# Shaping a nanobody against a PaaR repeat-containing protein

We begin with a nanobody of 126 residues that has no settled way of sitting on its target, a bacterial PaaR repeat-containing protein.

Here is the target: MPPAARIGDKISHLATGVTPGPPTGTIGPPGGQALPPGTPGGPLLGVSSVLIGGKPAAVVGTVCVCEKPPQHAVLLLTNRIVPAVPPPLRRVLIGGHQAARRGDATTCKAVVSTGATTVLIGG

And here is the starting design: QVQLQESGGGLVAAGGSLRLSCAASGNISSNYIVGWYRQAPGKERELVASIDGYGYTYYADSVKGRFTISRDNAKNTVYLAMASLKPEDTAVYYCAAHKVDYSGYYGPFDLDYAYWGQGTQVTVSS

The predicted pose of the binder on its target:
């Protein structure tokens, strides 16, 4: 079972099709910028009522920042942790959303490459 | 189909300011992210700033604190206010509209699905 992902964990693009390369970005918004009014809600900033290793839990729909390659930064709030394919039958929910874990993909096709090794997520 | 037209480029002295405009012929609603890119001679095109339909922004480190991107949805126009210009800001500046779909997390991320403007030259003299 892979480690749980949190705000601050890393994402990486795959170097050889299945092996993550060096980190290309981070789960969470850059620099603490406040969300504009009317921004689609839900899990963008993770679930701050659940801390894993002192950091807010990340879930499907949590925003990521990717800057390698730099053009991936154009995605802004649309670069998200995405649901697994095929859909998992037993993934635990955090705040009503699927818990994110190492190996989960993002919109820019990176993968979550770090996580809390003390909390493992099945499914 | 969206067509984009940049304007506001020109020659300006170092330390000066310019405001670029990106006017769209089609609706660039909340389903589009607009990015300003630049390409200097002999260099690859690079993302300078971007703004989504809700006003969330990104800036490249080289322009933070000097450039401001903004969006006027009523005028279907995105602006790049450029201050404290340096000779290294000299480039052709392009706007691009990237269609996004929040309902389809799995949609392709592909810069080829953007609509691009023709570009506007910015020249900063030393």
């Amino acid at each position: 079972m892979p480690p749980a992902a949190r705000i601050g964990d890393k994402i990486s693009h795959l170097a050889t099709g299945v092996t993550p390369g060096p980190p290309t970005g981070t789960i969470g918004p850059p620099g603490g910028q406040a969300l504009p009014p009317g921004t689609p809600g839900g899990p963008l900033l993770g679930v701050s009522s659940v801390l894993i290793g002192g950091k807010p839990a990340a879930v499907v729909g949590t925003v990521c920042v990717c800057e390698k390659p730099p053009q991936h930064a154009v995605l802004l709030l649309t670069n998200r942790i995405v649901p697994a394919v095929p859909p998992p039958l037993r993934r635990v929910l955090i705040g009503g959303h699927q818990a994110a874990r190492r190996g989960d993909a993002t919109t820019c096709k990176a993968v979550v490459s770090t996580g809390a090794t003390t909390v493992l997520i099945g499914g | 189909q969206v067509q984009l037209q940049e304007s506001g480029g020109g020659l300006v002295a170092a330390g000066g300011s310019l405001r670029l405009s990106c006017a769209a012929s089609g609706n660039i609603s909340s389903n589009y992210i607009v990015g300003w890119y630049r390409q200097a001679p002999g260099k690859e095109r690079e993302l300078v700033a971007s703004i989504d339909g809700y006003g969330y922004t990104y800036y490249a480190d080289s322009v933070k604190g000097r450039f401001t991107i903004s969006r006027d949805n009523a005028k279907n126009t995105v602006y790049l206010a450029m201050a404290s210009l340096k000779p290294e800001d000299t480039a052709v500046y392009y706007c691009a509209a990237h269609k996004v779909d929040y309902s389809g997390y799995y949609g392709p991320f592909d810069l080829d699905y953007a609509y691009w403007g023709q570009g506007t030259q910015v020249t900063v003299s030393s």

Every structure and every change in binding that follows comes from computation, not measurement. Residues are numbered sequentially along each chain, without an antibody scheme. Each candidate mutates the running best, our leading nanobody at that moment.

## 1. I51->D

The I51->D variant probably binds the target worse, according to the prediction. This mutation replaces a hydrophobic side chain in CDR2 with a negative charge. Neither version finds a reliable position on the target, so contacts cannot explain the loss. We keep the starting design.

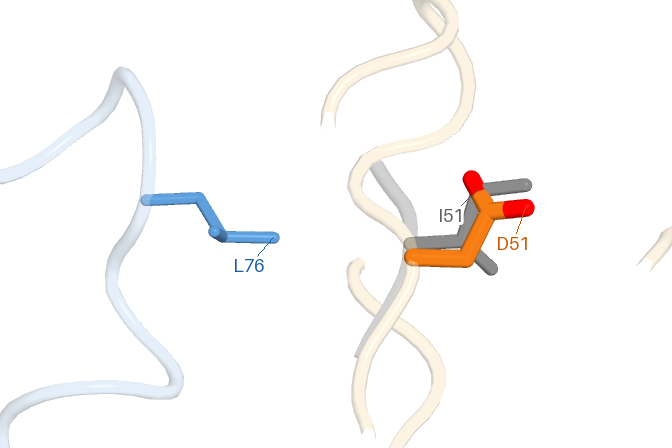
Here is I51->D near target L76, with the old side chain in gray, the new one in orange and the target in blue. The close-ups each come from a single predicted structure, whose polar contacts are dashed; a bond that most other predictions lack is treated as absent in the text.

## 2. S50->W and T57->S

After S50->W and T57->S, the predicted affinity is lower. Both lie in CDR2, where one adds a bulky ring and the other removes a methyl group. We still have no dependable interface to inspect, and cannot separate their effects. The starting design stays.

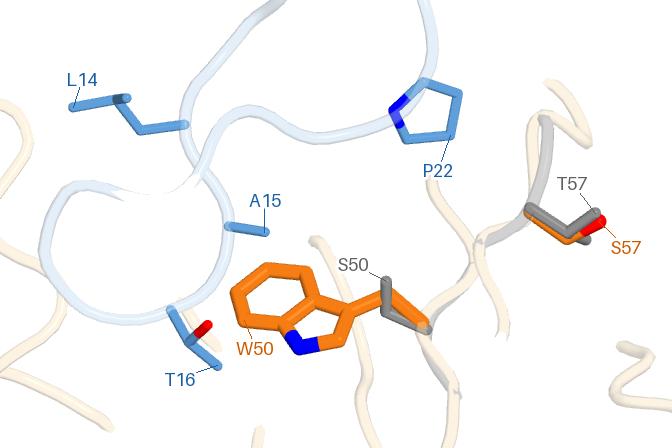
S50->W and T57->S appear with target L14, A15, T16 and P22, with the old binder laid onto the new pose.

## 3. Y106->K

For Y106->K, the computed call is far better. The nanobody now takes up a well-defined position. Its new CDR3 lysine hydrogen-bonds to the backbone of target G103 and rests against target A105 and V111.

Lysine offers a flexible hydrocarbon stem tipped with a hydrogen-bond donor, which plausibly suits this spot better than a rigid ring. This candidate becomes the running best.

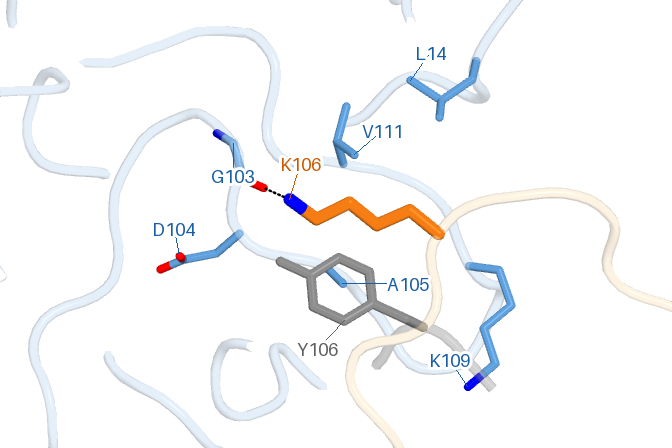
Y106->K is shown near target G103, A105, K109 and V111, with the old binder laid onto the new pose.

## 4. S50->T, Y54->I and T57->D

With S50->T, Y54->I and T57->D, the modelled grip is far looser than before, and the nanobody loses its defined position.

Consider what these CDR2 residues do in the running best. Y54 lies against target P40 and L77 and hydrogen-bonds to target R80. T57 hydrogen-bonds to target Q33, while S50 only grazes the surface. An isoleucine side chain cannot replace the tyrosine's hydrogen bond, which may contribute, but any of the mutations could be responsible. We keep none.

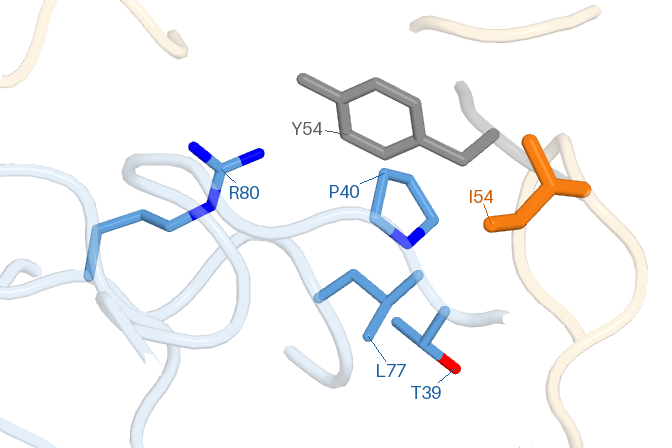
Y54->I is shown beside target T39, P40, L77 and R80.

## 5. Y105->W

The Y105->W variant is expected to bind far worse, and has no reliable placement. In the running best, this CDR3 tyrosine merely brushes target A105 and K109, so lost contacts hardly explain the drop. Perhaps the larger ring does not fit the loop's bound shape. The tyrosine stays.

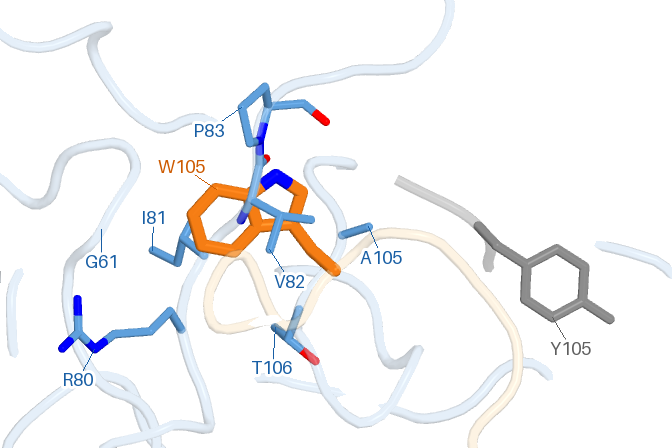
Y105->W is laid onto the earlier design's pose, near target R80, V82, P83 and A105.

## 6. I33->P, T57->Y and Y58->I

After I33->P, T57->Y and Y58->I, the computed affinity is higher. In CDR1, proline keeps the contact with target L75 and adds target T78. In CDR2, Y57 retains the backbone hydrogen bond to target Q33 and trades the side-chain bond for packing. Its neighbor I58 holds on to target L76 and also reaches target A73.

Elsewhere, binder L47, S50 and Y54 gain packing against target A73, V74 and P43, respectively, while binder Y54 leaves target P40 and binder L111 leaves target V74. A closer fit around the target's hydrophobic helix may explain the gain, though the credit is shared. We carry all three forward.

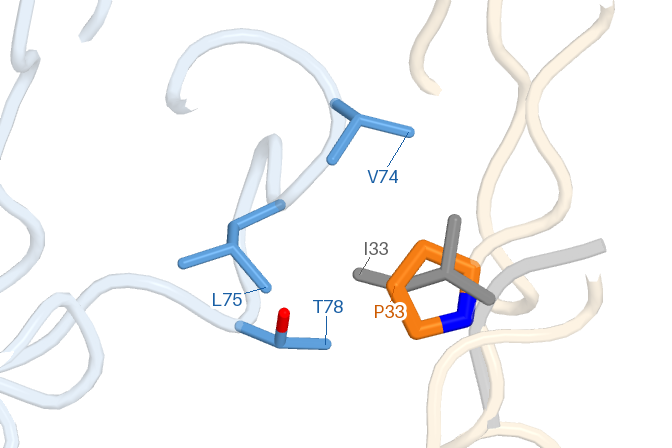
I33->P is shown with target V74, L75 and T78.

## 7. I51->W, Y102->S and Y105->F

For I51->W, Y102->S and Y105->F, the prediction is far worse, with no trustworthy binding position. Beforehand, CDR3 sets Y102 against target R80 and V82, and Y105 against target V85, while I51 in CDR2 scarcely reaches target L76.

Serine may be too small to replace the ring at 102, or tryptophan may crowd CDR2. We cannot isolate the cause, and the running best stands.

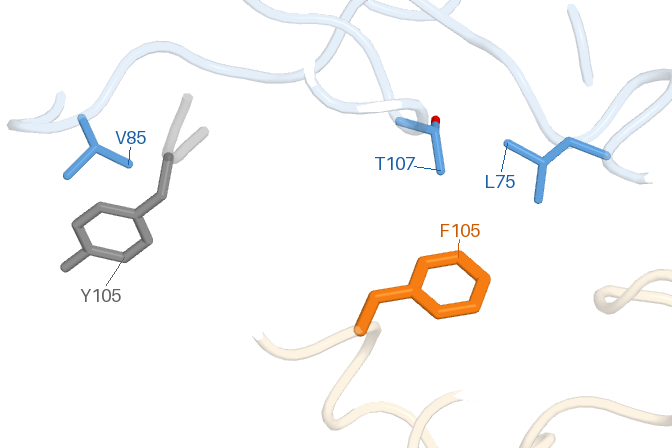
Y105->F is laid onto the earlier design's pose, with target L75, V85 and T107.

## 8. P33->Y, G35->M and Y56->L

With P33->Y, G35->M and Y56->L, the predicted grip is much looser, and no clear pose survives. In the running best, P33 meets target L75 and T78, G35 skims target V74, and Y56 in CDR2 spreads across target P30, Q33, L35, L76 and L77.

Both CDR1 mutations add bulk beside the target helix, so crowding is plausible, although losing the ring at 56 could also matter. We leave these behind.

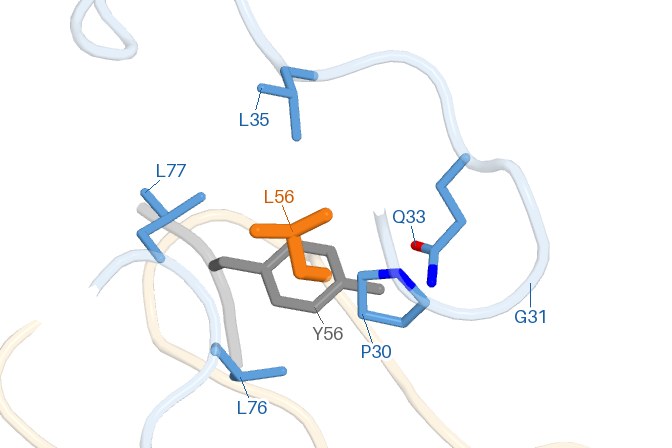
Y56->L is shown among target P30, Q33, L35, L76 and L77.

## 9. Y105->F and F109->I

The variant with Y105->F and F109->I is predicted to bind worse. Both mutations are in CDR3. Binder F109 lies against target H72, L75, C108 and K109, whereas isoleucine reaches only the histidine and cysteine. Meanwhile, binder position 105 leaves target V85 and just grazes target A105 and K109.

A broad ring at 109 seems to span its patch better than a branched side chain, though the paired mutations leave that uncertain. The running best is unchanged.

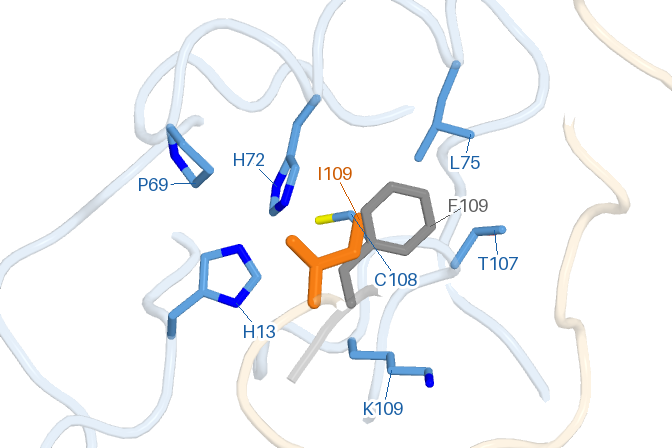
F109->I is shown with target H72, L75, C108 and K109.

## 10. H98->L

The H98->L variant's modelled grip is about as tight as before. At the base of CDR3, histidine touches target V74, and leucine extends that to target L75. Binder L111 also gains target V74, but framework L47 loses target A73.

These changes may offset one another, so an added hydrophobic contact need not bring a gain. We retain histidine.

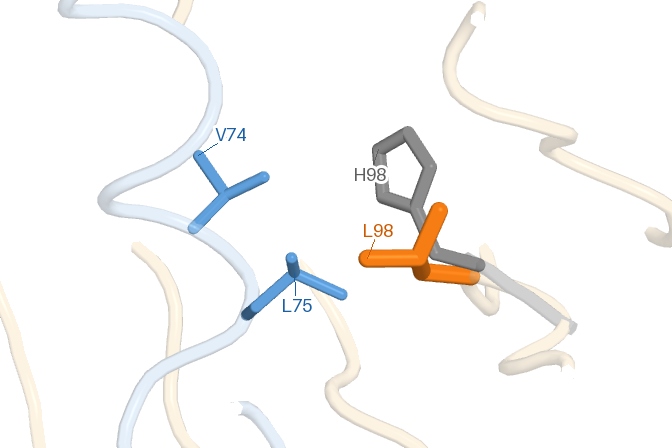
H98->L is shown beside target V74 and L75.

## 11. P33->W, I58->V and G104->L

After P33->W, I58->V and G104->L, the expected affinity is far lower, and the placement becomes uncertain. Tryptophan replaces the compact proline against target L75 and T78. Valine shortens the side chain that meets target A73 and L76. Leucine adds bulk where a CDR3 glycine passes lightly by target V82, P83, V85 and A105.

Crowding at binder position 33 or 104 is a reasonable guess, but neither is tested alone here. We discard the set.

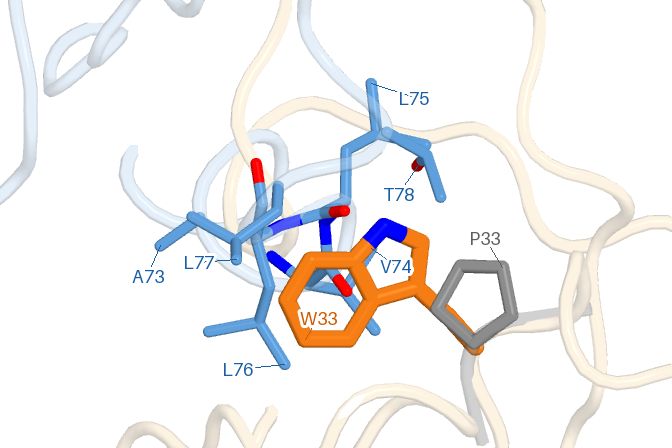
P33->W is laid onto the earlier design's pose, beside target A73 through T78.

## 12. G107->I

For G107->I, the computed verdict is worse. Either residue makes only glancing contact with target K109, so look next door in CDR3. Binder K106 loses its hydrogen bond to target G103 and its packing against target A105 and V111, although binder Y102 gains target T78.

Glycine allows backbone shapes that isoleucine resists, and it may be what lets the lysine reach its site. We keep glycine.

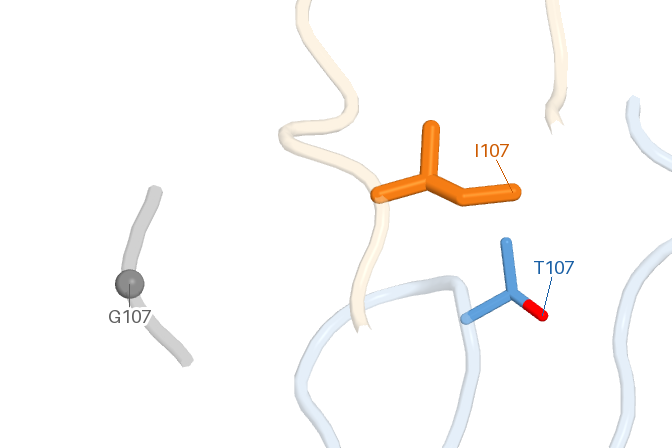
G107->I is shown near target T107, with the old binder laid onto the new pose.

## 13. I58->M

The I58->M variant's predicted grip is tighter than before. In CDR2, isoleucine touches target A73 and L76, while methionine touches only the leucine, so the contacts do not explain the improvement. A flexible, unbranched side chain might simply settle more comfortably on this hydrophobic surface. M58 joins the running best.

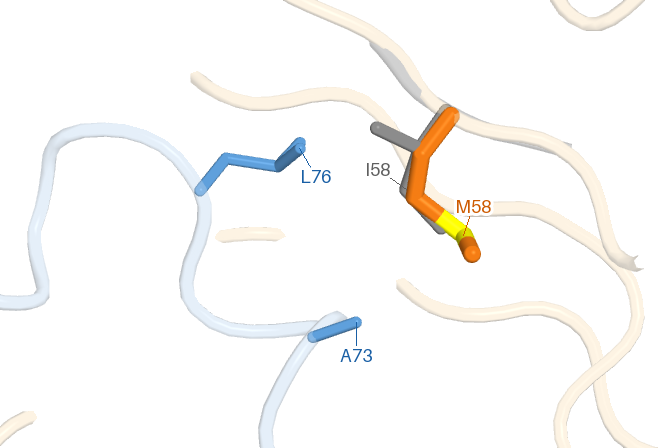
I58->M is shown with target A73 and L76.

## 14. Y56->Q

The Y56->Q variant probably binds about equally well, by the prediction. Tyrosine hydrogen-bonds to the backbone of target P30 and lies against target P30, Q33, L35 and L77. Glutamine bonds instead to the backbone of target A34 and contacts target Q33, L76 and L77.

This patch offers both greasy side chains and accessible backbone, and apparently accepts either arrangement. The running best keeps its tyrosine.

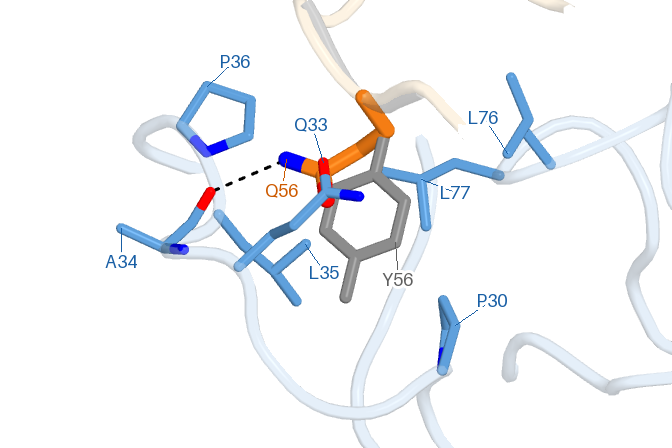
Y56->Q is shown among target P30, Q33, A34, L35, L76 and L77.

## 15. S50->L, S103->Y and F109->S

After S50->L, S103->Y and F109->S, the modelled affinity is lower. Binder L50 keeps target V74 and adds target L76. In CDR3, however, position 103 gives up its hydrogen bond to target K109, and serine at 109 makes no lasting contact where phenylalanine covers a whole patch.

The nanobody shifts. Its D52 and Y54 gain packing against target L77 and P40, but framework L47 loses target Q71, A73 and V74. The losses seem to outweigh the CDR2 gains, and we adopt none of these mutations.

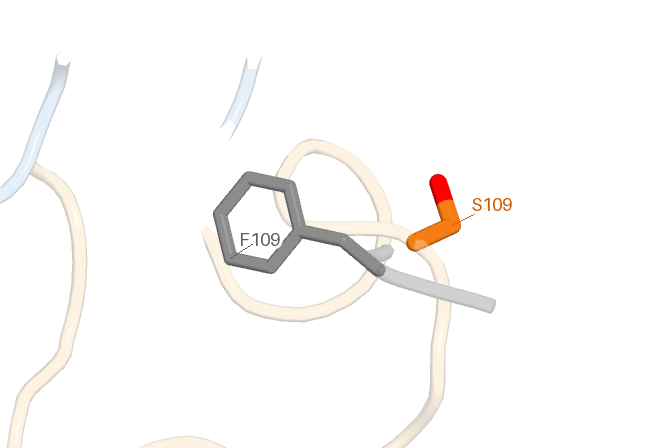
F109->S is shown with the old binder laid onto the new pose and no target residue close enough to draw.

## 16. Y56->M and Y105->F

For Y56->M and Y105->F, the predicted call is better. Methionine gives up the hydrogen bond to target P30, but keeps the tyrosine's packing partners and adds target L76. Binder F105 stays against target V85 and gains a hydrogen bond from its backbone to target K109. Binder M58 also picks up target A73.

We have seen Y105->F in losing combinations, and neither mutation appears alone, so the credit belongs to the pair. Both enter the running best.

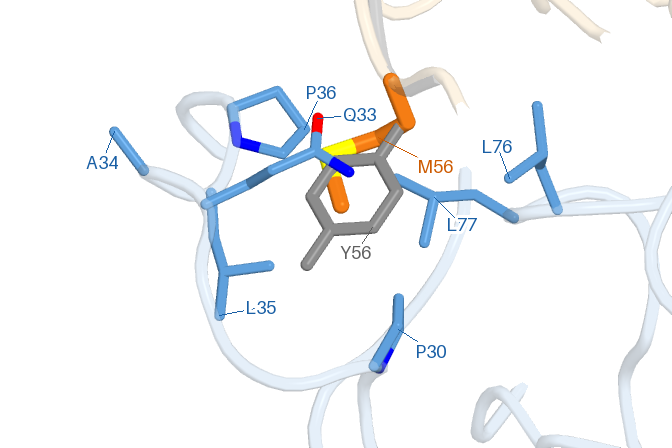
Y56->M is shown among target P30, Q33, L35, L76 and L77.

## 17. P33->T

The P33->T variant's computed grip is far looser than before. Threonine touches target V74 in place of target L75 and T78, and the nanobody moves. Binder D52 loses its hydrogen bond to the backbone of target L77. Binder Y54 abandons target P43 and R80 for target G38, T39 and P40.

Threonine is not bulky, so size alone is an unlikely explanation. Proline's rigid, nonpolar ring may seat CDR1 in a way that also aligns CDR2. We keep proline.

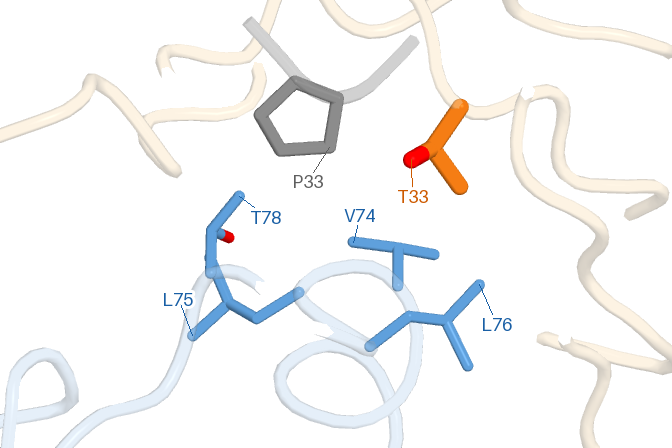
P33->T is shown with target V74, L75, L76 and T78.

## The resulting design and what this target wants

The overall best is candidate 16, predicted to bind far better than the start, with a confidently modelled interface. Relative to the start, it carries I33->P, Y56->M, T57->Y, Y58->M, Y105->F and Y106->K.

Here is its sequence: QVQLQESGGGLVAAGGSLRLSCAASGNISSNYPVGWYRQAPGKERELVASIDGYGMYMYADSVKGRFTISRDNAKNTVYLAMASLKPEDTAVYYCAAHKVDYSGFKGPFDLDYAYWGQGTQVTVSS

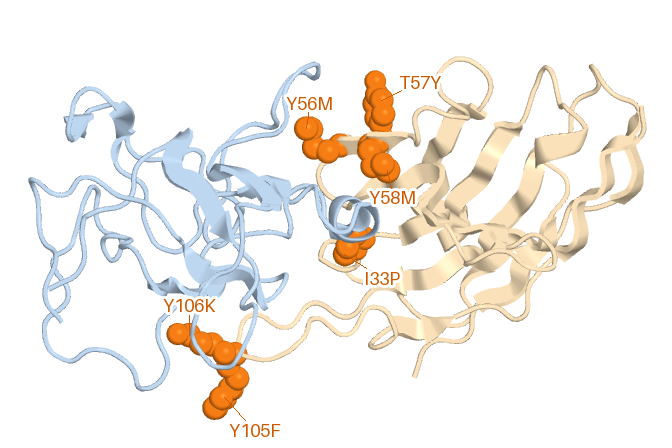
The whole complex shows the target in pale blue and the binder in pale orange, with side chains that differ from the start as orange spheres.

The predictions favor covering the target's hydrophobic stretch from A73 to L77 with a compact proline at binder position 33 and flexible methionines at 56 and 58, supported by binder L47, S50 and H98. Position 56 also tolerates tyrosine or glutamine, and 98 tolerates leucine. Around that core, binder D52, Y54 and the backbone of Y57 hydrogen-bond to target L77, R80 and Q33, respectively.

In CDR3, they favor lysine at 106 beside target V111, the clearest gain from a single mutation, with glycine at 107. The preferred design sets aromatic rings at binder 102 against target R80 and V82, at 105 against target V85, and at 109 against target H72, L75 and C108. Binder D101 adds a salt bridge to target K109.

The predictions disfavor threonine at binder position 33, tryptophan at 105, isoleucine at 107 and, in the starting design, aspartate at 51. Less certainly, because those mutations come in groups, they also argue against large rings at 33 and against removing the rings at 54, 102 and 109.